Reshaping an antibody against a Rhodoferax STAS/SEC14 domain protein

The surface this antibody covers is made of helices with a neighbouring strand and loops, and it mixes hydrophobic, polar and charged side chains. It belongs to a STAS/SEC14 domain-containing protein from Rhodoferax. All structures and binding effects described here are computed, not measured.

Target sequence: MAYTINWERNGAYICYQDRVTFAEFMGAVLEIHADINYITTKYVIHDMLAASELDFSGLDMTAMVAHELGARFTNPGVRPAVVSSDPNMEASTRAFSDLTRLEVGFFSTVAQARAWVTAAPAQ

Starting antibody Fv: VH: EVQLVESGGGLVQPGGSLRLSCAASGFTLGSYVIHWVRQAPGKGLEWVASIFSLADRTSYADSVKGRFTISADTSKNTAYLQMNSLRAEDTAVYYCARLQIGWIGSVLFMVIDYWGQGTLVTVSS VL: DIQMTQSPSSLSASVGDRVTITCRASQSNIGNFLAWYQQKPGKAPKLLIYSASNLQSGVPSRFSGSRSGTDFTLTISSLQPEDFATYYCQQSESSFPATFGQGTKVELK

Here is the predicted structure of the unmutated complex.
Amino acid sequence: MAYTINWERNGAYICYQDRVTFAEFMGAVLEIHADINYITTKYVIHDMLAASELDFSGLDMTAMVAHELGARFTNPGVRPAVVSSDPNMEASTRAFSDLTRLEVGFFSTVAQARAWVTAAPAQ
Amino acid sequence: EVQLVESGGGLVQPGGSLRLSCAASGFTLGSYVIHWVRQAPGKGLEWVASIFSLADRTSYADSVKGRFTISADTSKNTAYLQMNSLRAEDTAVYYCARLQIGWIGSVLFMVIDYWGQGTLVTVSS
Amino acid sequence: DIQMTQSPSSLSASVGDRVTITCRASQSNIGNFLAWYQQKPGKAPKLLIYSASNLQSGVPSRFSGSRSGTDFTLTISSLQPEDFATYYCQQSESSFPATFGQGTKVELK
């Protein structure tokens, strides 16, 4: 409906399109975390550039935090990145990262996200 | 029903110690940010400390760093504020509060949606 | 850090008056939100408005919030006897701490 998951050699690339609700975003996340490929996944890129509307209203952030932290027990090395032109999404991604101390990349282009997810993490 | 109940307040001498408790019911305390907020008599609200057990995060106001320790026991669904080296200016009603984090569209917001009734700490000779 | 300057510190008003309280943010580029709380003597604060203009469930419609630039406003369109209280604004950054305004006491004239 609102997303397509593309498995790549070392990661996952999710293309979101049209109206994206929280249920659809979490559906994509749950699908990735349940896949056998996730065990060896090094990155997940959430490309939201084709999304005409992002509507996460009514979301309890607690569920998203709990699931993300749980998935890190399975694969602690995954580098998540969000690609969007929405300044509000940038602010929200930074707020999530700061609240959880999880490094989540935010970029305006897919090329920038790909450069970041393949770079060595800072020490 | 979401509920927060503070306890452990009382009269204590300067330099003394006291431990406050915040018992939560109706929600899993460790899954939310819990604030301690205090209010000196006739004064406004002042943030003191926060804990987010799910993310292993704590934070403190500069006025209490090194003297106060926030902690939680998730098996008892309870947060604690250990207050050491108490001073007269620590005299206040201490509230615990739950932070609700939500969204409007793509915009994240944070508000305190539930407060306890408070517990009085008096630091006096 | 964002600082919130609340004004006035107190005001006197009669039942039926329109009351306006302002909270000013120290930064103009905030994409964040402000909440308003009501506190009656001897009681914990109660959430009235979140995200600058959204009315919390169970709060009377005479309460409203708005924003113009860095100025956030709480308005009580027709003050009722139960509205005599102290009002606080609060702006949360995405991380700790929670920042409160200094408060506005609304008293019977």
């Amino acid at each position: 409906m609102a997303y397509t998951i593309n498995w790549e050699r070392n990661g996952a690339y999710i293309c979101y399109q049209d109206r994206v609700t929280f249920a659809e975003f979490m559906g994509a996340v749950l699908e990735i975390h349940a896949d056998i490929n996730y065990i060896t996944t090094k990155y997940v890129i959430h490309d939201m550039l084709a999304a005409s509307e992002l509507d996460f209203s009514g979301l309890d952030m607690t569920a998203m935090v709990a699931h993300e932290l749980g998935a890190r027990f399975t694969n602690p090395g995954v580098r998540p990145a969000v690609v969007s032109s929405d300044p509000n999404m940038e602010a929200s991604t930074r707020a999530f990262s700061d609240l959880t101390r999880l490094e989540v990349g935010f970029f305006s282009t897919v090329a920038q996200a790909r450069a970041w997810v393949t770079a060595a993490p800072a020490q | 029903e979401v509920q927060l109940v503070e306890s452990g307040g009382g009269l204590v001498q300067p330099g003394g110690s006291l431990r406050l408790s915040c018992a939560a019911s109706g929600f899993t305390l460790g899954s939310y940010v819990i604030h301690w907020v205090r209010q000196a008599p006739g004064k406004g609200l002042e943030w003191v400390a926060s804990i987010f057990s799910l993310a292993d995060r704590t934070s403190y106001a500069d006025s209490v760093k090194g003297r106060f320790t926030i902690s939680a026991d998730t098996s008892k669904n309870t947060a604690y504020l250990q207050m050491n080296s108490l001073r007269a200016e620590d005299t206040a009603v201490y509230y615990c509060a739950r932070l609700q984090i939500g969204w409007i569209g793509s915009v994240l917001f944070m508000v305190i949606d539930y407060w306890g009734q408070g517990t009085l700490v008096t630091v006096s000779s | 850090d964002i600082q919130m300057t609340q004004s006035p510190s107190s005001l006197s008003a009669s039942v039926g008056d329109r009351v306006t309280i302002t909270c000013r943010a120290s930064q103009s580029n905030i994409g964040n939100f402000l909440a308003w709380y009501q506190q009656k003597p001897g009681k914990a604060p109660k959430l009235l408005i979140y995200s600058a203009s959204n009315l919390q469930s169970g709060v009377p419609s005479r309460f409203s919030g708005s924003r113009s630039g860095t100025d956030f406003t709480l308005t009580i369109s027709s003050l009722q006897p139960e509205d005599f209280a102290t009002y606080y604004c609060q702006q949360s950054e995405s991380s700790f701490p929670a920042t409160f305004g200094q408060g506005t006491k609304v008293e019977l004239k």

Antibody residues are marked heavy or light, and all others belong to the target. Numbering runs sequentially along each chain. Each variant is made from, and compared with, the best design so far, called the incumbent.

What does light S94A do? Predicted affinity is about the same, so the starting design stays. Serine and alanine both only graze Asp98, suggesting that the hydroxyl adds little in this pose. Elsewhere, light Glu93 gains a salt bridge to Arg94, while heavy Tyr32 loses its hydrogen bond to Asp60.

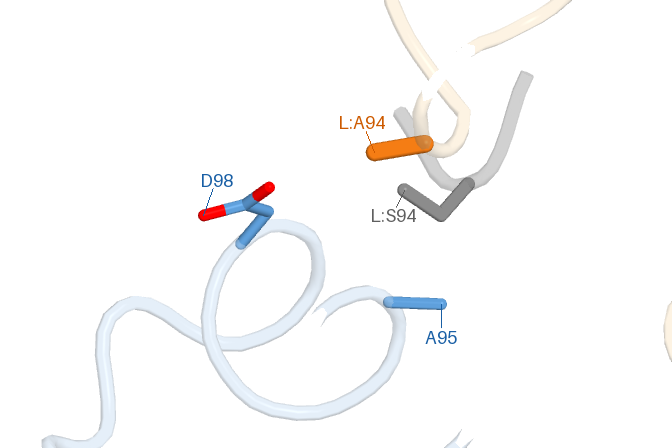
Light S94A near Ala95 and Asp98, with the old side chain gray, the new one orange and target residues blue. In every panel, a dashed line is a polar contact in that particular model; the text follows the consensus of the predictions, so the two can differ.

How does heavy I101R fare? It brings a large predicted loss. The isoleucine rests against Met61 and Leu99 and shares a backbone hydrogen bond with Met61. The variant cannot be placed reliably on the target, plausibly because a long, charged side chain suits this hydrophobic patch poorly.

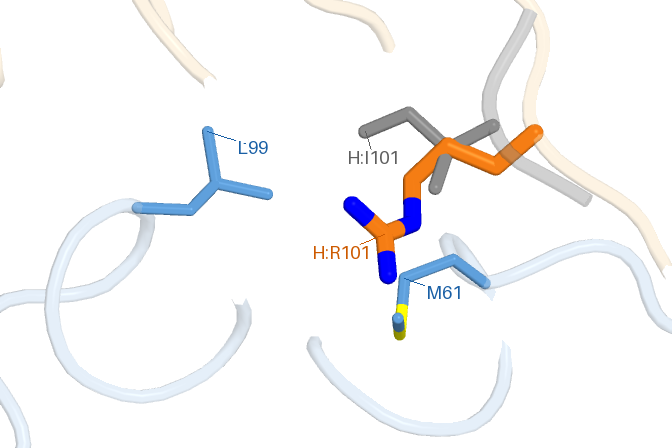
Heavy I101R laid onto the earlier pose, with target Met61 and Leu99.

What follows from pairing heavy F52T with heavy R57L? Predicted affinity is far lower. In the incumbent, the phenylalanine covers Val65 and Leu99, while the arginine hydrogen-bonds to the backbone of Asp98 and Leu99 and lies against the like-charged target Arg101. The variant has no dependable pose, and the two effects cannot be separated.

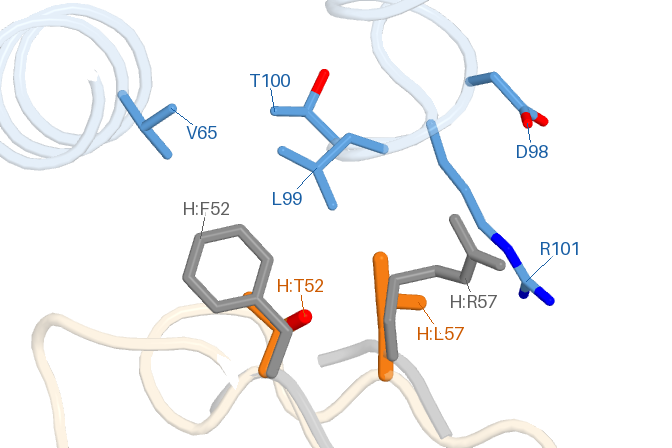
Heavy F52T and R57L laid onto the earlier pose, with target Val65, Asp98, Leu99 and Arg101.

What about light S95H? Predicted binding is essentially unchanged, and the serine stays. Either side chain only brushes Asp98. Heavy Trp103 picks up Met89, but heavy Leu54 leaves Leu69, and hydrogen bonds to Met61 and Ser92 disappear.

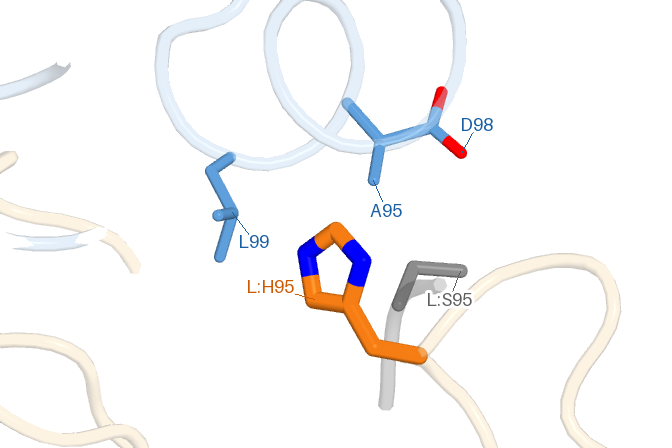
Light S95H beside target Ala95, Asp98 and Leu99.

How do heavy W103E and heavy V107F perform together? They are predicted to diminish binding greatly. The tryptophan nestles among Phe56, Leu59, Met61 and Ser92, and the valine meets Asn88. No trustworthy pose emerges for the variant. Burying a carboxylate among hydrophobic residues is probably costly, though the bulkier phenylalanine may also contribute.

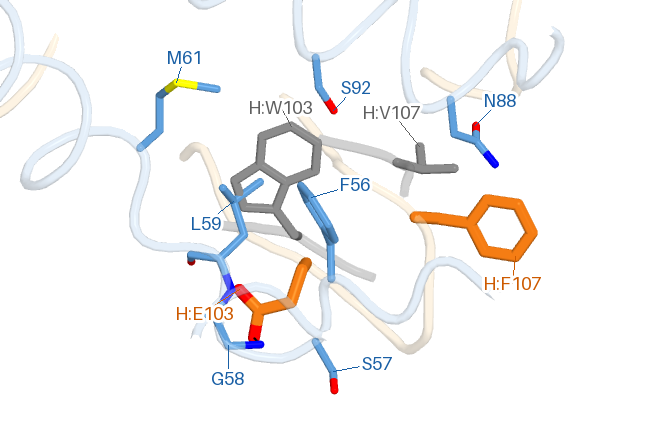
Heavy W103E and V107F with target Phe56, Leu59, Met61, Asn88 and Ser92.

What happens with heavy A55T? The predicted gain is large, and this variant becomes the incumbent. Alanine simply touches Thr100, whereas threonine hydrogen-bonds to the backbone of Leu99, which may anchor the second heavy-chain binding loop. Other contacts shift too. Heavy Ser31 settles against Thr62, and heavy Trp103 reaches target Leu54 and Asn88, while hydrogen bonds to Asp60 and Met61 and a contact with Leu69 are lost.

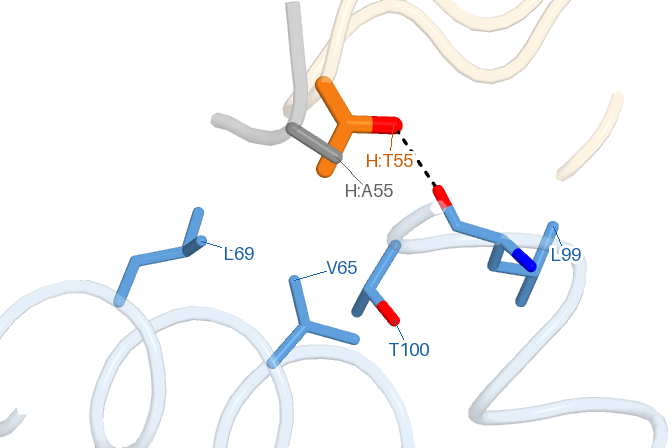
Heavy A55T among target Val65, Leu69, Leu99 and Thr100.

With that threonine carried forward, what does heavy I104T do? Predicted affinity holds about level, and the incumbent stands. Both residues merely skim target Ser57, so the isoleucine's hydrophobic bulk appears to do little at the interface.

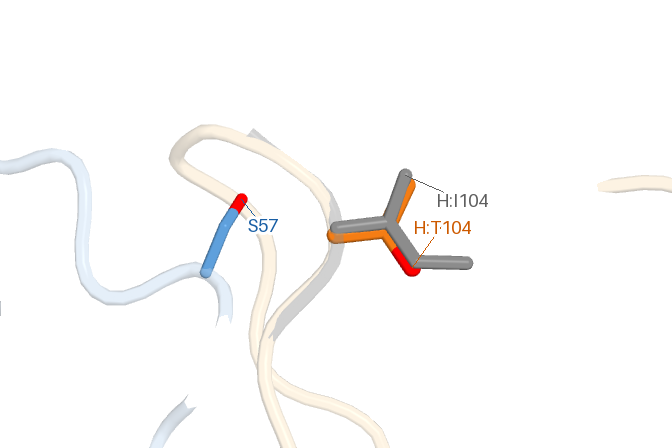
Heavy I104T next to target Ser57.

What is the effect of light S94W? There is no appreciable predicted change, and it is not kept. In the current incumbent, the serine touches Arg94 and hydrogen-bonds to Asp98. Tryptophan also bonds to Asp98 and spreads over Ala95, Asp98 and Leu99, but light Glu93 loses its backbone hydrogen bond to Arg94, perhaps offsetting the added surface.

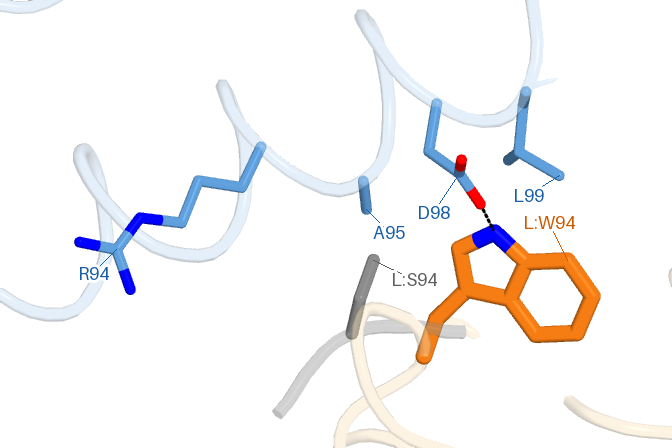
Light S94W with target Arg94, Ala95, Asp98 and Leu99.

What comes of heavy W103Q with heavy M110V? The pair gives a large predicted loss. The tryptophan now contacts target Leu54, Phe56, Leu59, Asn88 and Met89 and hydrogen-bonds to Ser92, while the methionine scarcely reaches Ala91. The variant's placement is uncertain. Losing the broad indole ring is the likelier cause, although that substitution is not tested alone.

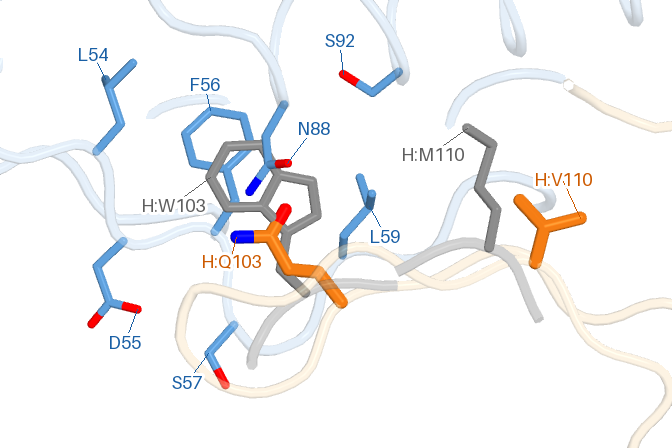
Heavy W103Q and M110V with target Leu54, Phe56, Leu59, Asn88 and Ser92.

How does heavy I104S compare? Predicted binding is about the same, leaving the incumbent in place. Serine makes only glancing contact with target Ser57, as isoleucine and threonine do, which suggests a tolerant position.

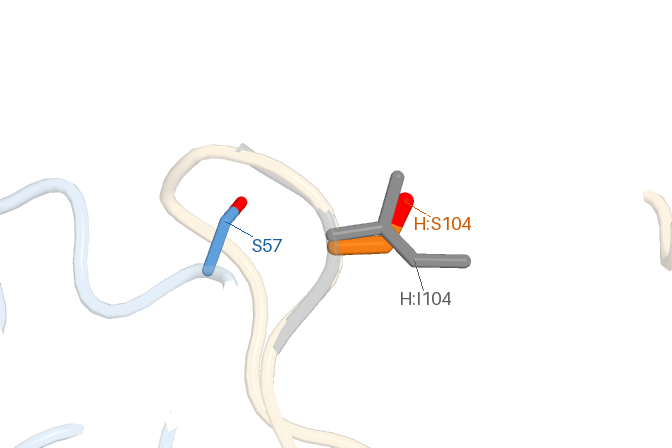
Heavy I104S next to target Ser57.

What if heavy F52I is combined with light F33P? Predicted affinity is much lower. Isoleucine keeps the heavy-chain phenylalanine's contact with Leu99 but not with Val65, and heavy Leu54 lets go of Val65 as well. The light-chain phenylalanine rests on Ala91, whereas proline makes no lasting contact and may alter its loop. Removing either ring could explain the loss.

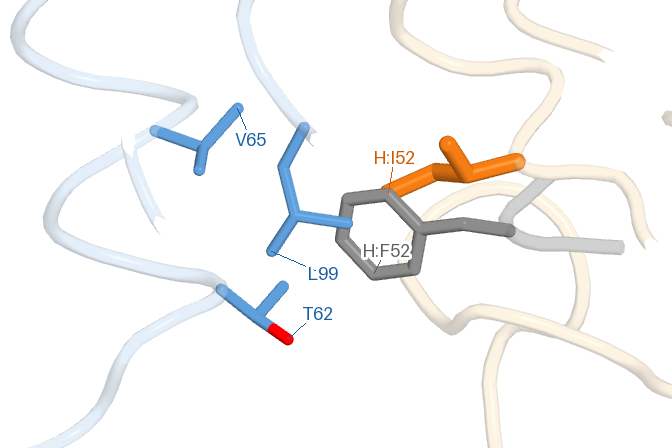
Heavy F52I with target Thr62, Val65 and Leu99.

Where does heavy L54Y lead? It is predicted to leave binding much as it is, and the leucine stays. Leucine touches Val65, while tyrosine extends over Thr62 and Ala66 too. The contacts do not explain why this wider coverage earns nothing.

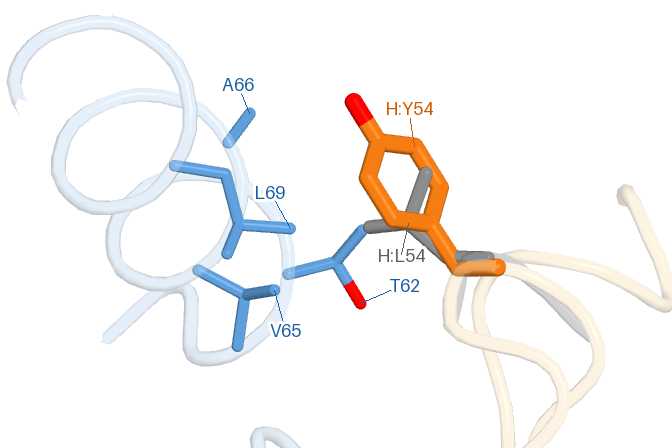
Heavy L54Y near target Thr62, Val65, Ala66 and Leu69.

What do heavy I101V and heavy S106T do jointly? They are predicted to diminish binding sharply. The isoleucine sits only loosely against the target in this incumbent, while valine contacts Met61 and Leu99 and forms a backbone hydrogen bond with Met61. Threonine trades the serine's hydrogen bonds with Asn88 and the backbone of target Leu54 for packing against that leucine and a bond to Asp86. Heavy Ser31 and heavy Leu54 also lose hold of Thr62 and Val65, respectively, so two modest substitutions may be shifting the wider fit.

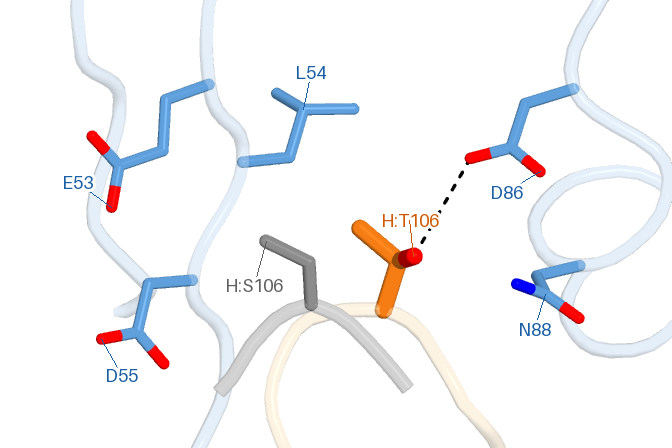
Heavy S106T with target Leu54, Asp86 and Asn88.

How does the pairing of heavy F52L and heavy R57D turn out? It produces a large predicted loss. Aspartate might seem a better neighbour for target Arg101 than arginine is, yet no reliable pose results. Giving up the ring over Val65 and Leu99, or the arginine's hydrogen bond to the Asp98 backbone, may outweigh any attraction.

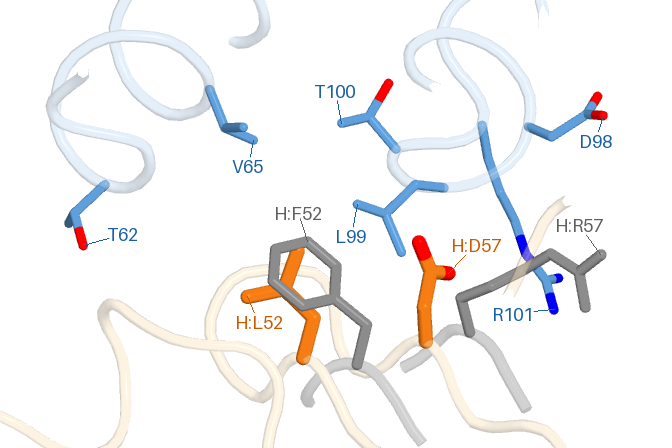
Heavy F52L and R57D with target Val65, Asp98, Leu99 and Arg101.

What does light E93Y bring? Predicted affinity is higher, making this the new incumbent. Tyrosine preserves the backbone hydrogen bond to Arg94 and also lies against that residue, and aromatic rings generally pair well with arginine. Nearby, light Ser95 gains packing and hydrogen bonds with Asp98. These additions seem to outweigh the hydrogen bonds lost from heavy Gly105 and heavy Ser106.

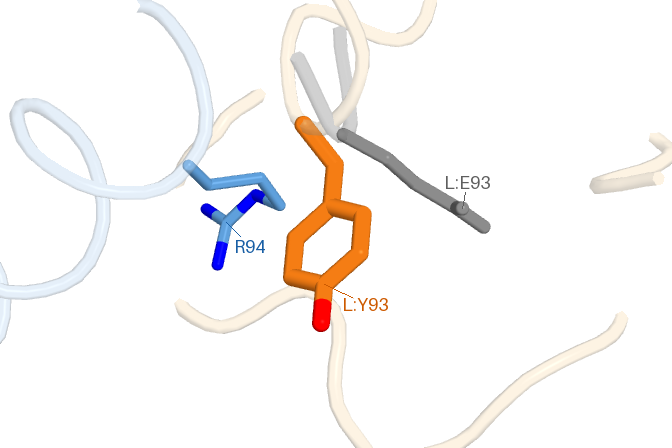
Light E93Y beside target Arg94.

On that background, how does heavy I101F do? Predicted affinity is lower, so the isoleucine is retained. It contacts Ala95 here, while phenylalanine also reaches Leu59, Met61 and Ser92. The added contacts do not account for the loss, though the ring may crowd a surface that neighbouring antibody residues already use.

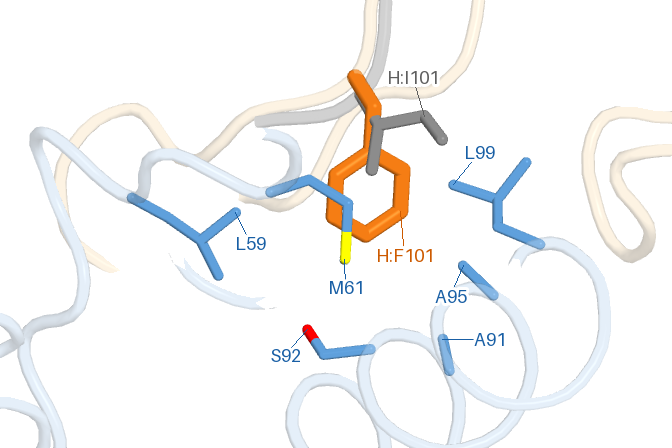
Heavy I101F among target Leu59, Met61, Ser92 and Ala95.

What results from heavy R57Y with heavy L108F? The pair is predicted to boost binding, and both are kept. Tyrosine gives up the hydrogen bond to Asp98 but stays against target Arg101 without placing a positive charge beside it. Phenylalanine retains the leucine's contacts with Asn88, Ala91 and Ser92 and adds Ala95. Elsewhere, heavy Val33 gains Leu99, heavy Thr55 gains Leu69 and heavy Ile101 gains Met61. Charge relief and fuller packing are both plausible causes, and neither is isolated.

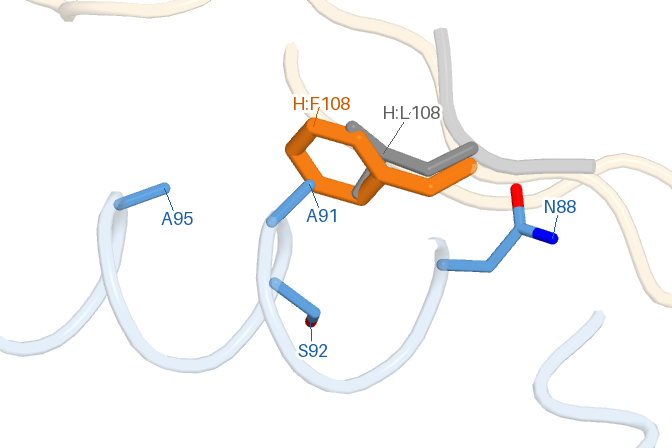
Heavy L108F with target Asn88, Ala91, Ser92 and Ala95.

The best design overall carries heavy A55T, R57Y and L108F together with light E93Y. Its predicted affinity is far higher than that of the starting antibody, and its interface is modelled with confidence.

Final antibody Fv: VH: EVQLVESGGGLVQPGGSLRLSCAASGFTLGSYVIHWVRQAPGKGLEWVASIFSLTDYTSYADSVKGRFTISADTSKNTAYLQMNSLRAEDTAVYYCARLQIGWIGSVFFMVIDYWGQGTLVTVSS VL: DIQMTQSPSSLSASVGDRVTITCRASQSNIGNFLAWYQQKPGKAPKLLIYSASNLQSGVPSRFSGSRSGTDFTLTISSLQPEDFATYYCQQSYSSFPATFGQGTKVELK

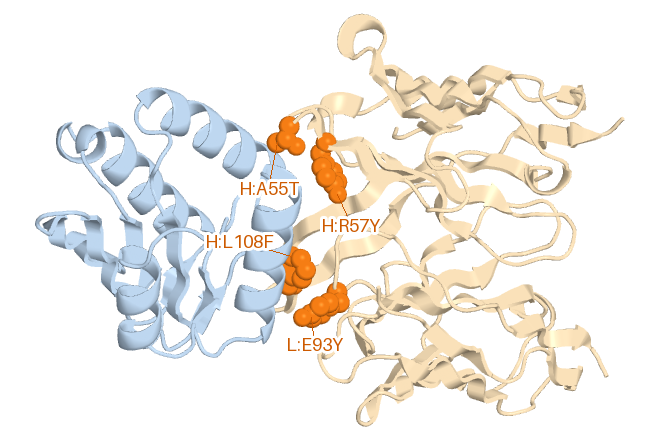
The whole final complex, with the target pale blue, the antibody pale orange and side chains that differ from the start as orange spheres.

The predictions favor a hydrophobic centre supplied by the third heavy-chain binding loop. Heavy Trp103 lays a large ring against target Leu54, Phe56, Leu59 and Met89, heavy Phe108 covers the helix from Asn88 to Ala95, and heavy Ile101 offers a medium-sized aliphatic side chain to Met61, Ala95 and Leu99. Heavy Gly105 and heavy Ser106 add hydrogen bonds along the target's strand and adjoining loop.

Around that centre, they favor an aromatic heavy Phe52 over Val65 and Leu99, and a small hydrogen-bonding side chain, heavy Thr55, at the Leu99 backbone. Tyrosines face the target's arginines, with light Tyr93 at Arg94 and, on evidence from a paired substitution only, heavy Tyr57 at Arg101. Light Phe33 covers Pro87 and Ala91, and light Ser95 bonds to Asp98.

The predictions argue against arginine or phenylalanine at heavy position 101. Every variant replacing heavy Phe52, heavy Trp103, heavy Ser106 or light Phe33 also shows a large predicted loss, though always alongside a second substitution. The substitutions tried at heavy positions 54 and 104 and light positions 94 and 95 make little predicted difference, even when they cover more of the target.